# Exploring replacements in a minibinder against a ubiquitin-like domain-containing protein

The target is a ubiquitin-like domain-containing protein from Gnathostomata, or possibly one domain of it.

Target sequence: MGRTYQVSVIGMQGEKKTIDVANSEEEFNNMTVEKFKKKLAEKLPQEASDLSALRLLYTSKQLNDTDKFSDHGIKDKAIICIIIRLPGGR

Starting binder: SDEEDEEEFEAALAALEIIAGMAKNDPEMDIETLVANAGRFAKIAPERGTRKNRKEFKAKLEKLKDTGVEAFVELVEEFLELIEENAQ

Nothing here is measured: all structures and effects on binding are computed predictions.

## Step 1: I18Y/D26Q/M29E

The binder's Ile18, in helix 1, rests on target Leu57, Ser60 and Lys61. In the following loop, Asp26 grazes target Gln62 and Met29 lies against target Arg55. If these replacements are applied, predicted binding stays about flat, and the starting design remains the current lead.

Tyr18 hydrogen-bonds to target Gln62, but Glu29 leaves target Arg55, and binder Met22 and Thr33 also lose contacts. Gains and losses may cancel.

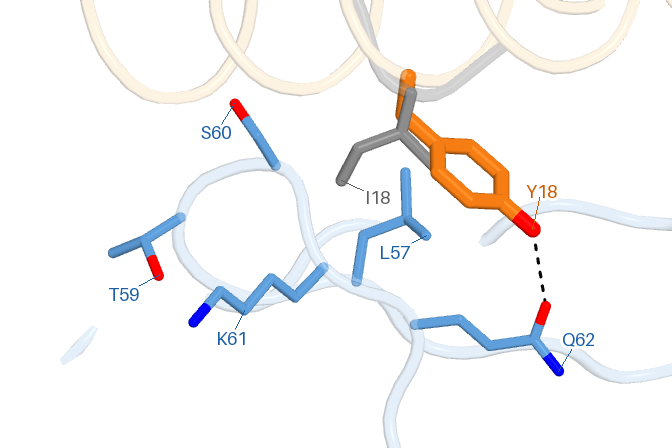
I18Y beside target Leu57, Ser60 and Gln62, with the old side chain gray, the new one orange and target residues blue. In every panel, a dashed line is a polar contact in that particular model; only those that persist from model to model count as bonds in the text.

## Step 2: E4N/A15D/E28D

Binder Ala15 sits against target Cys81, while Glu4 skims target Lys16 and Glu28 skims target Arg55 and Arg85. Under this variant, the interaction is predicted to be strongly disfavoured.

No reliable pose emerges. Burying a charge against target Cys81 is a plausible cause, though A15D is not tested alone.

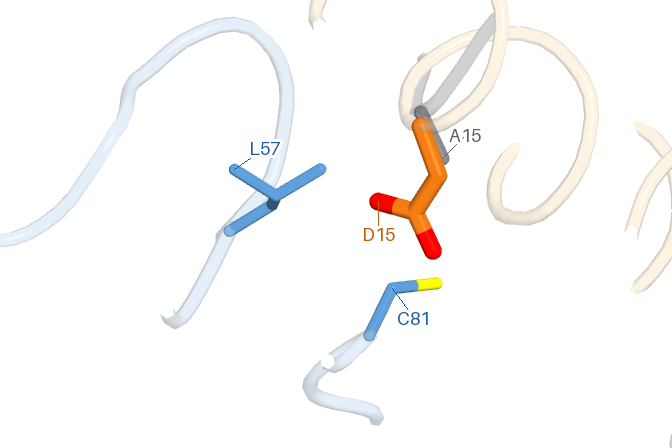
A15D laid onto the earlier pose, near target Leu57 and Cys81.

## Step 3: A14G/I18G/R40V

Binder Ala14 touches target Thr59, and Ile18 touches target Leu57, Ser60 and Lys61. In helix 2, Arg40 meets target Met12. The combination seems to enhance predicted affinity and becomes the current lead.

Val40 keeps the Met12 contact, and the glycines make little contact. Binder Glu17, Met22 and Asn37 newly reach target Ser60, Arg55 and Met12, respectively, so smaller side chains may let the helices settle closer.

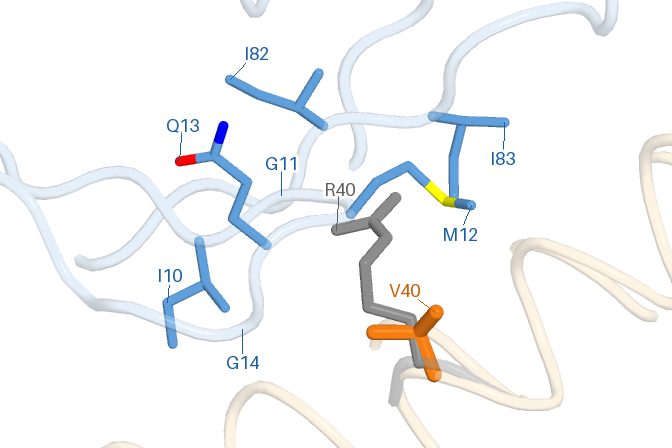
R40V near target Gly11, Met12 and Gln13.

## Step 4: E28D/M29F/F41H

Binder Glu28 forms a salt bridge with target Arg55, which Met29 also touches. Phe41, in helix 2, covers target Ile10, Cys81 and Ile83. With these replacements, binding is expected to go down.

Asp28 keeps the bridge and Phe29 adds target Ile83, but His41 loses that residue. A smaller, more polar ring probably suits this hydrophobic patch less well.

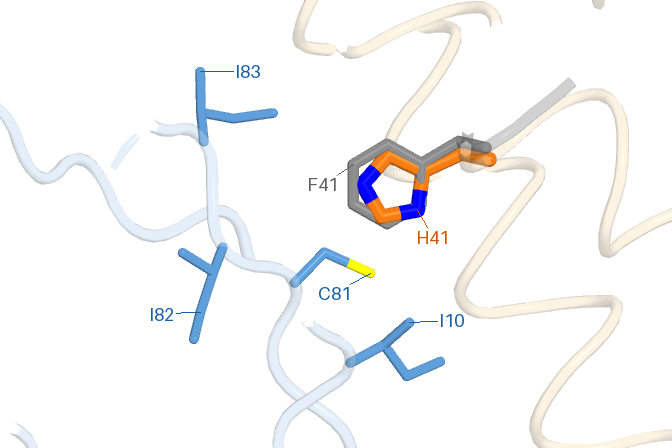
F41H against target Ile10, Cys81 and Ile83.

## Step 5: A15G/E17T/N37Q

Binder Ala15 contacts target Cys81, and Glu17 contacts target Ser60. Asn37, in helix 2, touches target Met12 and Ile83 and hydrogen-bonds to the target's Ile84 backbone. Under this variant, the modelled interaction is heavily disfavoured.

The binder cannot be placed with confidence. Glycine may loosen helix 1, or the longer glutamine may fit poorly.

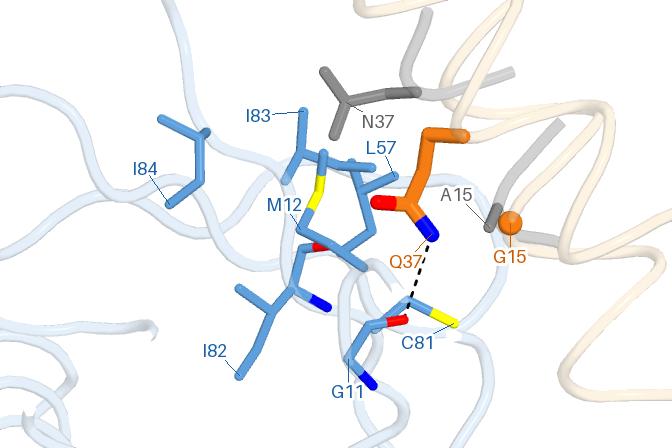
N37Q and A15G near target Met12, Cys81 and Ile84.

## Step 6: T33D/K52A/V76A

Binder Thr33, in helix 2, leans on target Arg85 and hydrogen-bonds to the target's Leu86 backbone. Binder Lys52, in a loop, and Val76, in helix 4, make no lasting target contact. These replacements seem to enhance predicted affinity greatly and are carried forward.

Asp33 keeps both interactions and adds packing against target Leu86. Its negative charge may suit the neighbouring Arg85, although the alanines, still off the interface, could contribute indirectly.

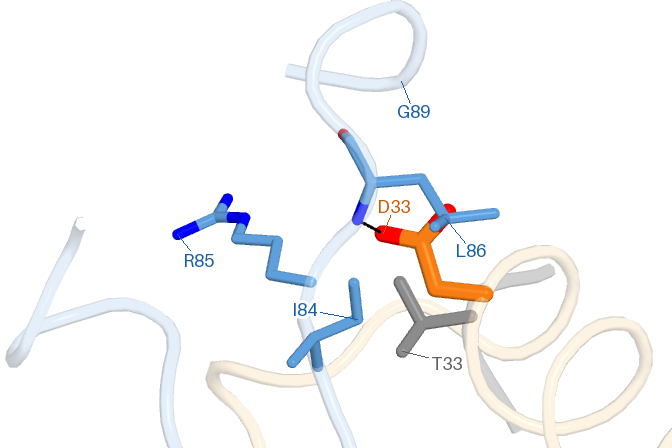
T33D beside target Arg85 and Leu86.

## Step 7: I44F/D66E

Binder Ile44, in helix 2, lies over target Gly14, while Asp66, in helix 3, is off the interface. If this pair is applied, predicted binding goes down.

Phe44 keeps target Gly14 and also reaches Ile10. The added contact does not explain the decline; the ring may simply be too bulky.

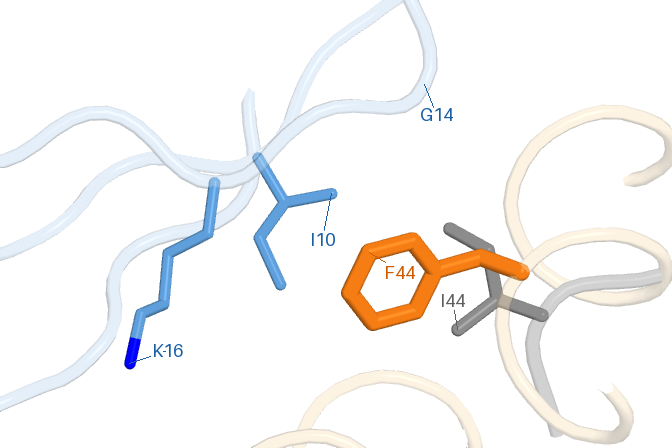
I44F near target Ile10, Gly14 and Lys16.

## Step 8: D30T/F41H

The binder's loop residue Asp30 brushes target Arg85 and Gly89, and Phe41 covers target Ile10, Cys81 and Ile83. With this variant, the interaction is predicted to be strongly disfavoured.

Thr30 picks up target Arg90, but Met29 loses target Arg55 and His41 again loses target Ile83. Two setbacks sharing F41H suggest that the phenylalanine matters.

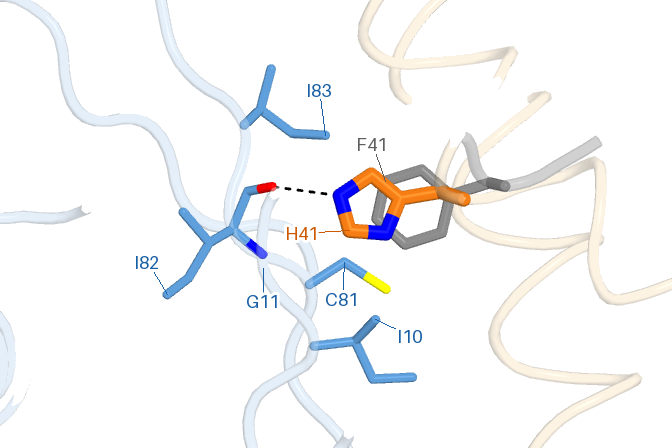
F41H facing target Ile10, Cys81 and Ile83.

## Step 9: G14P/V40Y

Binder Gly14 only just reaches target Ser60, and Val40 rests on target Met12. The pair seems to diminish predicted affinity sharply.

Pro14 contacts target Thr59 and Ser60, and Tyr40 hydrogen-bonds to the target's Gly11 backbone, but binder Ile44 loses target Gly14. Proline may distort helix 1, and tyrosine may crowd helix 2.

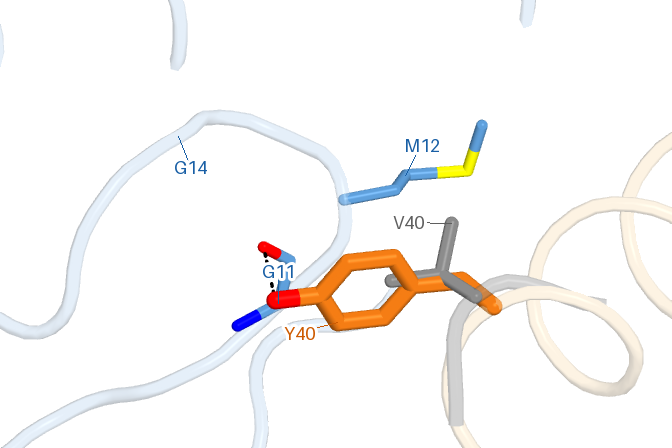
V40Y beside target Gly11, Met12 and Gly14.

## Step 10: D26Q/N37M

In the current lead, Asp26 forms a salt bridge with target Arg55, and Asn37 bonds to the target's Ile84 backbone. If both are replaced, binding is expected to fall steeply.

No trustworthy pose results. Glutamine lacks the charge and methionine lacks the amide, so both polar links are probably lost.

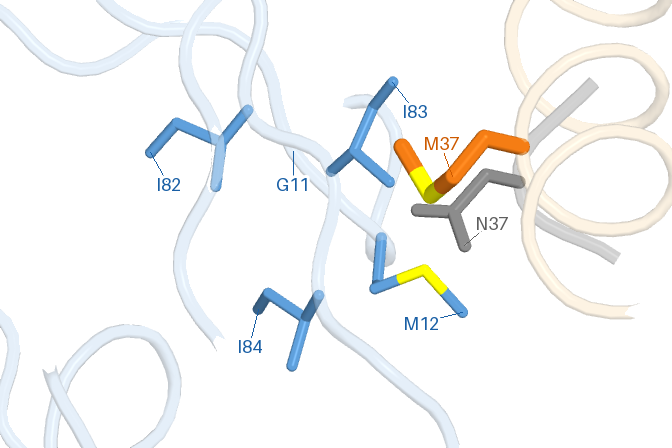
N37M near target Met12, Ile83 and Ile84.

## Step 11: G18L/E28F/N37Q

Binder Gly18 skims target Leu57 and Ser60, Glu28 pairs with target Arg55, and Asn37 bonds to target Ile84. Under this variant, the computed interaction is strongly disfavoured.

Gln37 keeps the hydrogen bond and Leu18 reaches target Leu57 and Ile83, but the salt bridge disappears and the pose shifts. Binder Glu17 and Met22 lose contacts gained in step 3, perhaps because added bulk undoes that fit.

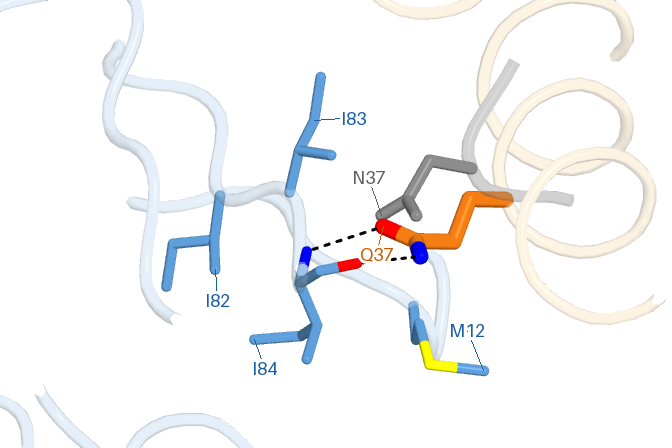
N37Q beside target Met12, Ile83 and Ile84.

## Step 12: M29F/G39R

Binder Met29 lies against target Arg55 and Arg85, while Gly39, in helix 2, has no stable target contact. The pair seems to enhance predicted affinity and joins the current lead.

Phe29 keeps both arginines and adds target Ile83 and Ile84, though binder Met22 loses target Leu57. Arg39 stays off the interface, so the ring is the likelier contributor. Its companions in step 4 may have masked a benefit.

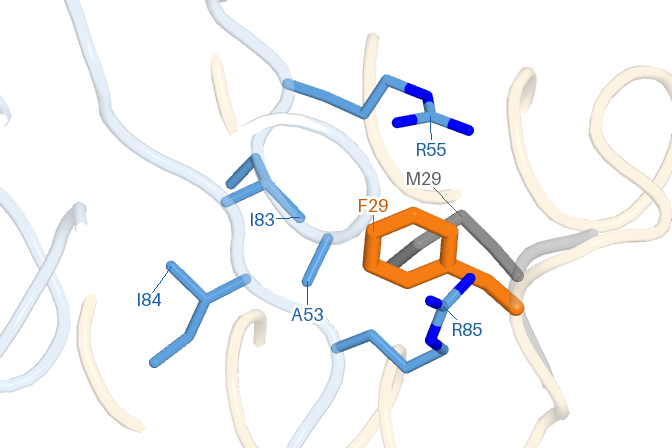
M29F among target Arg55, Ile83, Ile84 and Arg85.

## Step 13: E7A/I44F

Binder Glu7, in helix 1, grazes target Ile79, and Ile44 covers target Gly14. With these replacements applied, modelled binding goes down.

Ala7 remains marginal, and Phe44 again adds target Ile10. A repeated decline with a different partner points toward the phenylalanine.

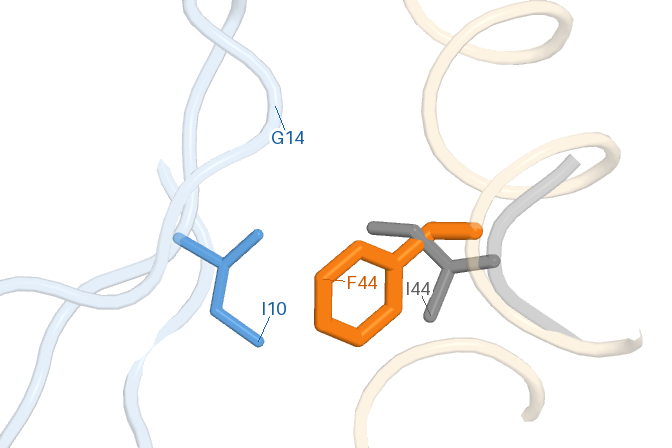
I44F beside target Ile10 and Gly14.

## Step 14: E28D/I44F

Binder Glu28 now bridges both target Arg55 and Arg85, and Ile44 still covers target Gly14. Under this variant, the interaction is predicted to be disfavoured.

Asp28 holds only Arg55, and binder Asp33 loses its hydrogen bond to target Leu86. The shorter acid may lack reach, but Phe44, contacting the target as before, could also account for the result.

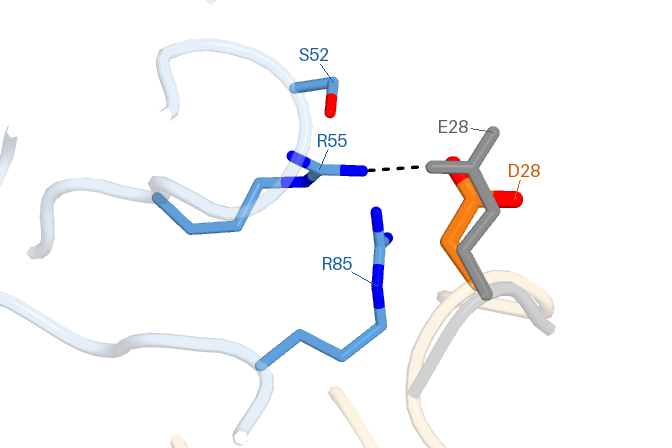
E28D near target Arg55 and Arg85.

## Step 15: E8S/D33M/A36Y

Binder Glu8, in helix 1, forms a salt bridge with target Lys16. Asp33 holds target Arg85 and Leu86, and Ala36 brushes target Met12 and Leu86. The combination seems to diminish predicted affinity greatly.

Tyr36 settles against both its neighbours, but the Lys16 bridge and the Leu86 hydrogen bond vanish, as does binder Asp26's bridge to target Arg55. Extra packing apparently cannot repay these polar losses.

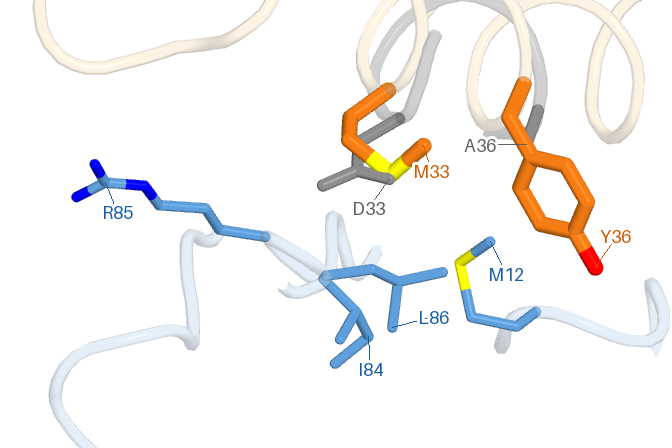
D33M and A36Y near target Met12, Arg85 and Leu86.

## Step 16: A36R/I83V

Binder Ala36 lightly touches target Met12 and Leu86, while the binder's own Ile83, in helix 4, is off the interface. If both are replaced, predicted binding stays roughly flat, and the current lead is kept.

Arg36 rests on target Leu86, and Val83 makes no lasting contact. Position 36 may have room for a flexible side chain.

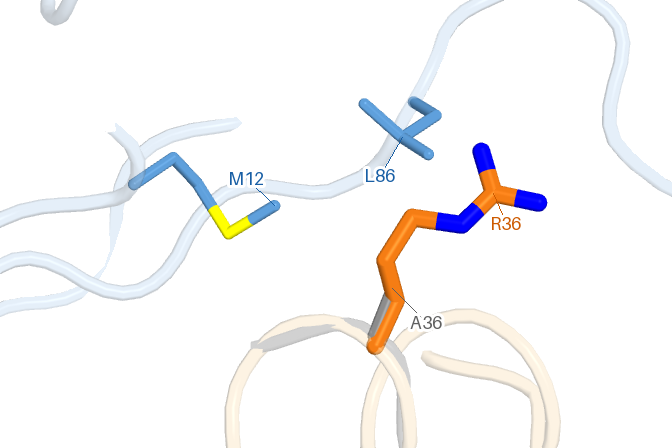
A36R near target Met12 and Leu86.

## Step 17: E8K/D26E/E28K

Binder Glu8 pairs with target Lys16, Asp26 with target Arg55, and Glu28 with target Arg55 and Arg85. Under this variant, the modelled interaction is strongly disfavoured.

Glu26 keeps its bridge, but both lysines forfeit theirs, and binder Glu7 takes over target Lys16. Positive charges facing this basic surface are the likely problem.

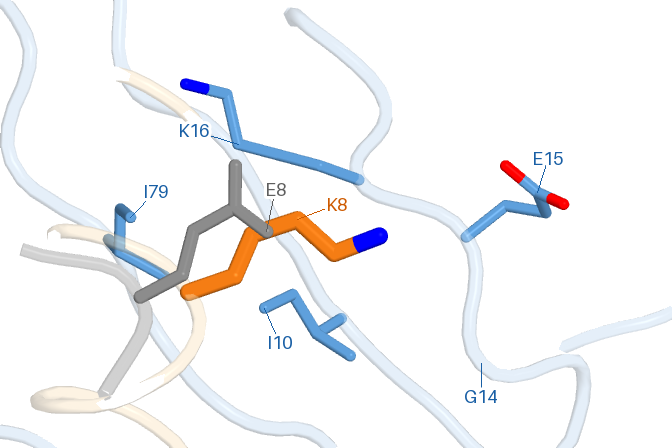
E8K near target Ile10, Lys16 and Ile79.

## What this target wants from a binder

The best design comes from step 12 and is predicted to bind far better than the start, with a confidently modelled interface. It carries A14G/I18G/M29F/T33D/G39R/R40V/K52A/V76A.

Final binder: SDEEDEEEFEAALGALEGIAGMAKNDPEFDIEDLVANARVFAKIAPERGTRANRKEFKAKLEKLKDTGVEAFVELAEEFLELIEENAQ

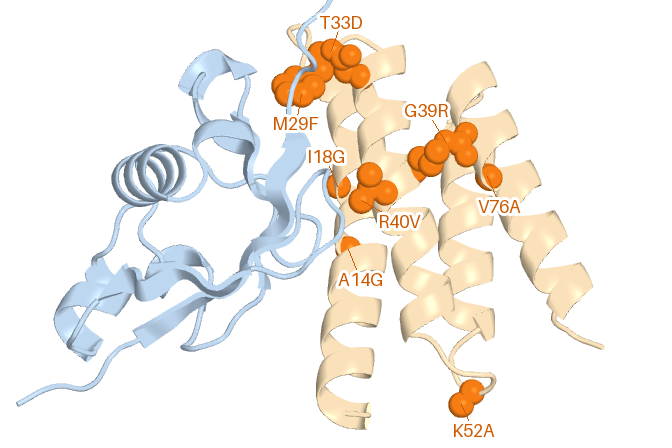
The final complex, with the target pale blue, the binder pale orange and changed side chains as orange spheres.

The predictions favour hydrophobic cover for the target's strands: binder Ala11 on Ile79, Ala15 on Cys81, and Ile19, Met22, Phe29 and Phe41 around target Ile83. They also favour acids facing basic residues, with binder Glu8 at target Lys16, and Asp26, Glu28 and Asp33 along target Arg55 and Arg85. Binder Asp33 and Asn37 supply hydrogen bonds to the target's backbone.

Elsewhere on the binder, modest size fares best: glycine at 14 and 18, valine at 40 and isoleucine at 44. The predictions argue against reversing the acidic charges, replacing Asn37, or introducing Pro14, Asp15, Tyr40, His41 or Phe44. Because replacements always come in groups, each single-position preference remains an inference.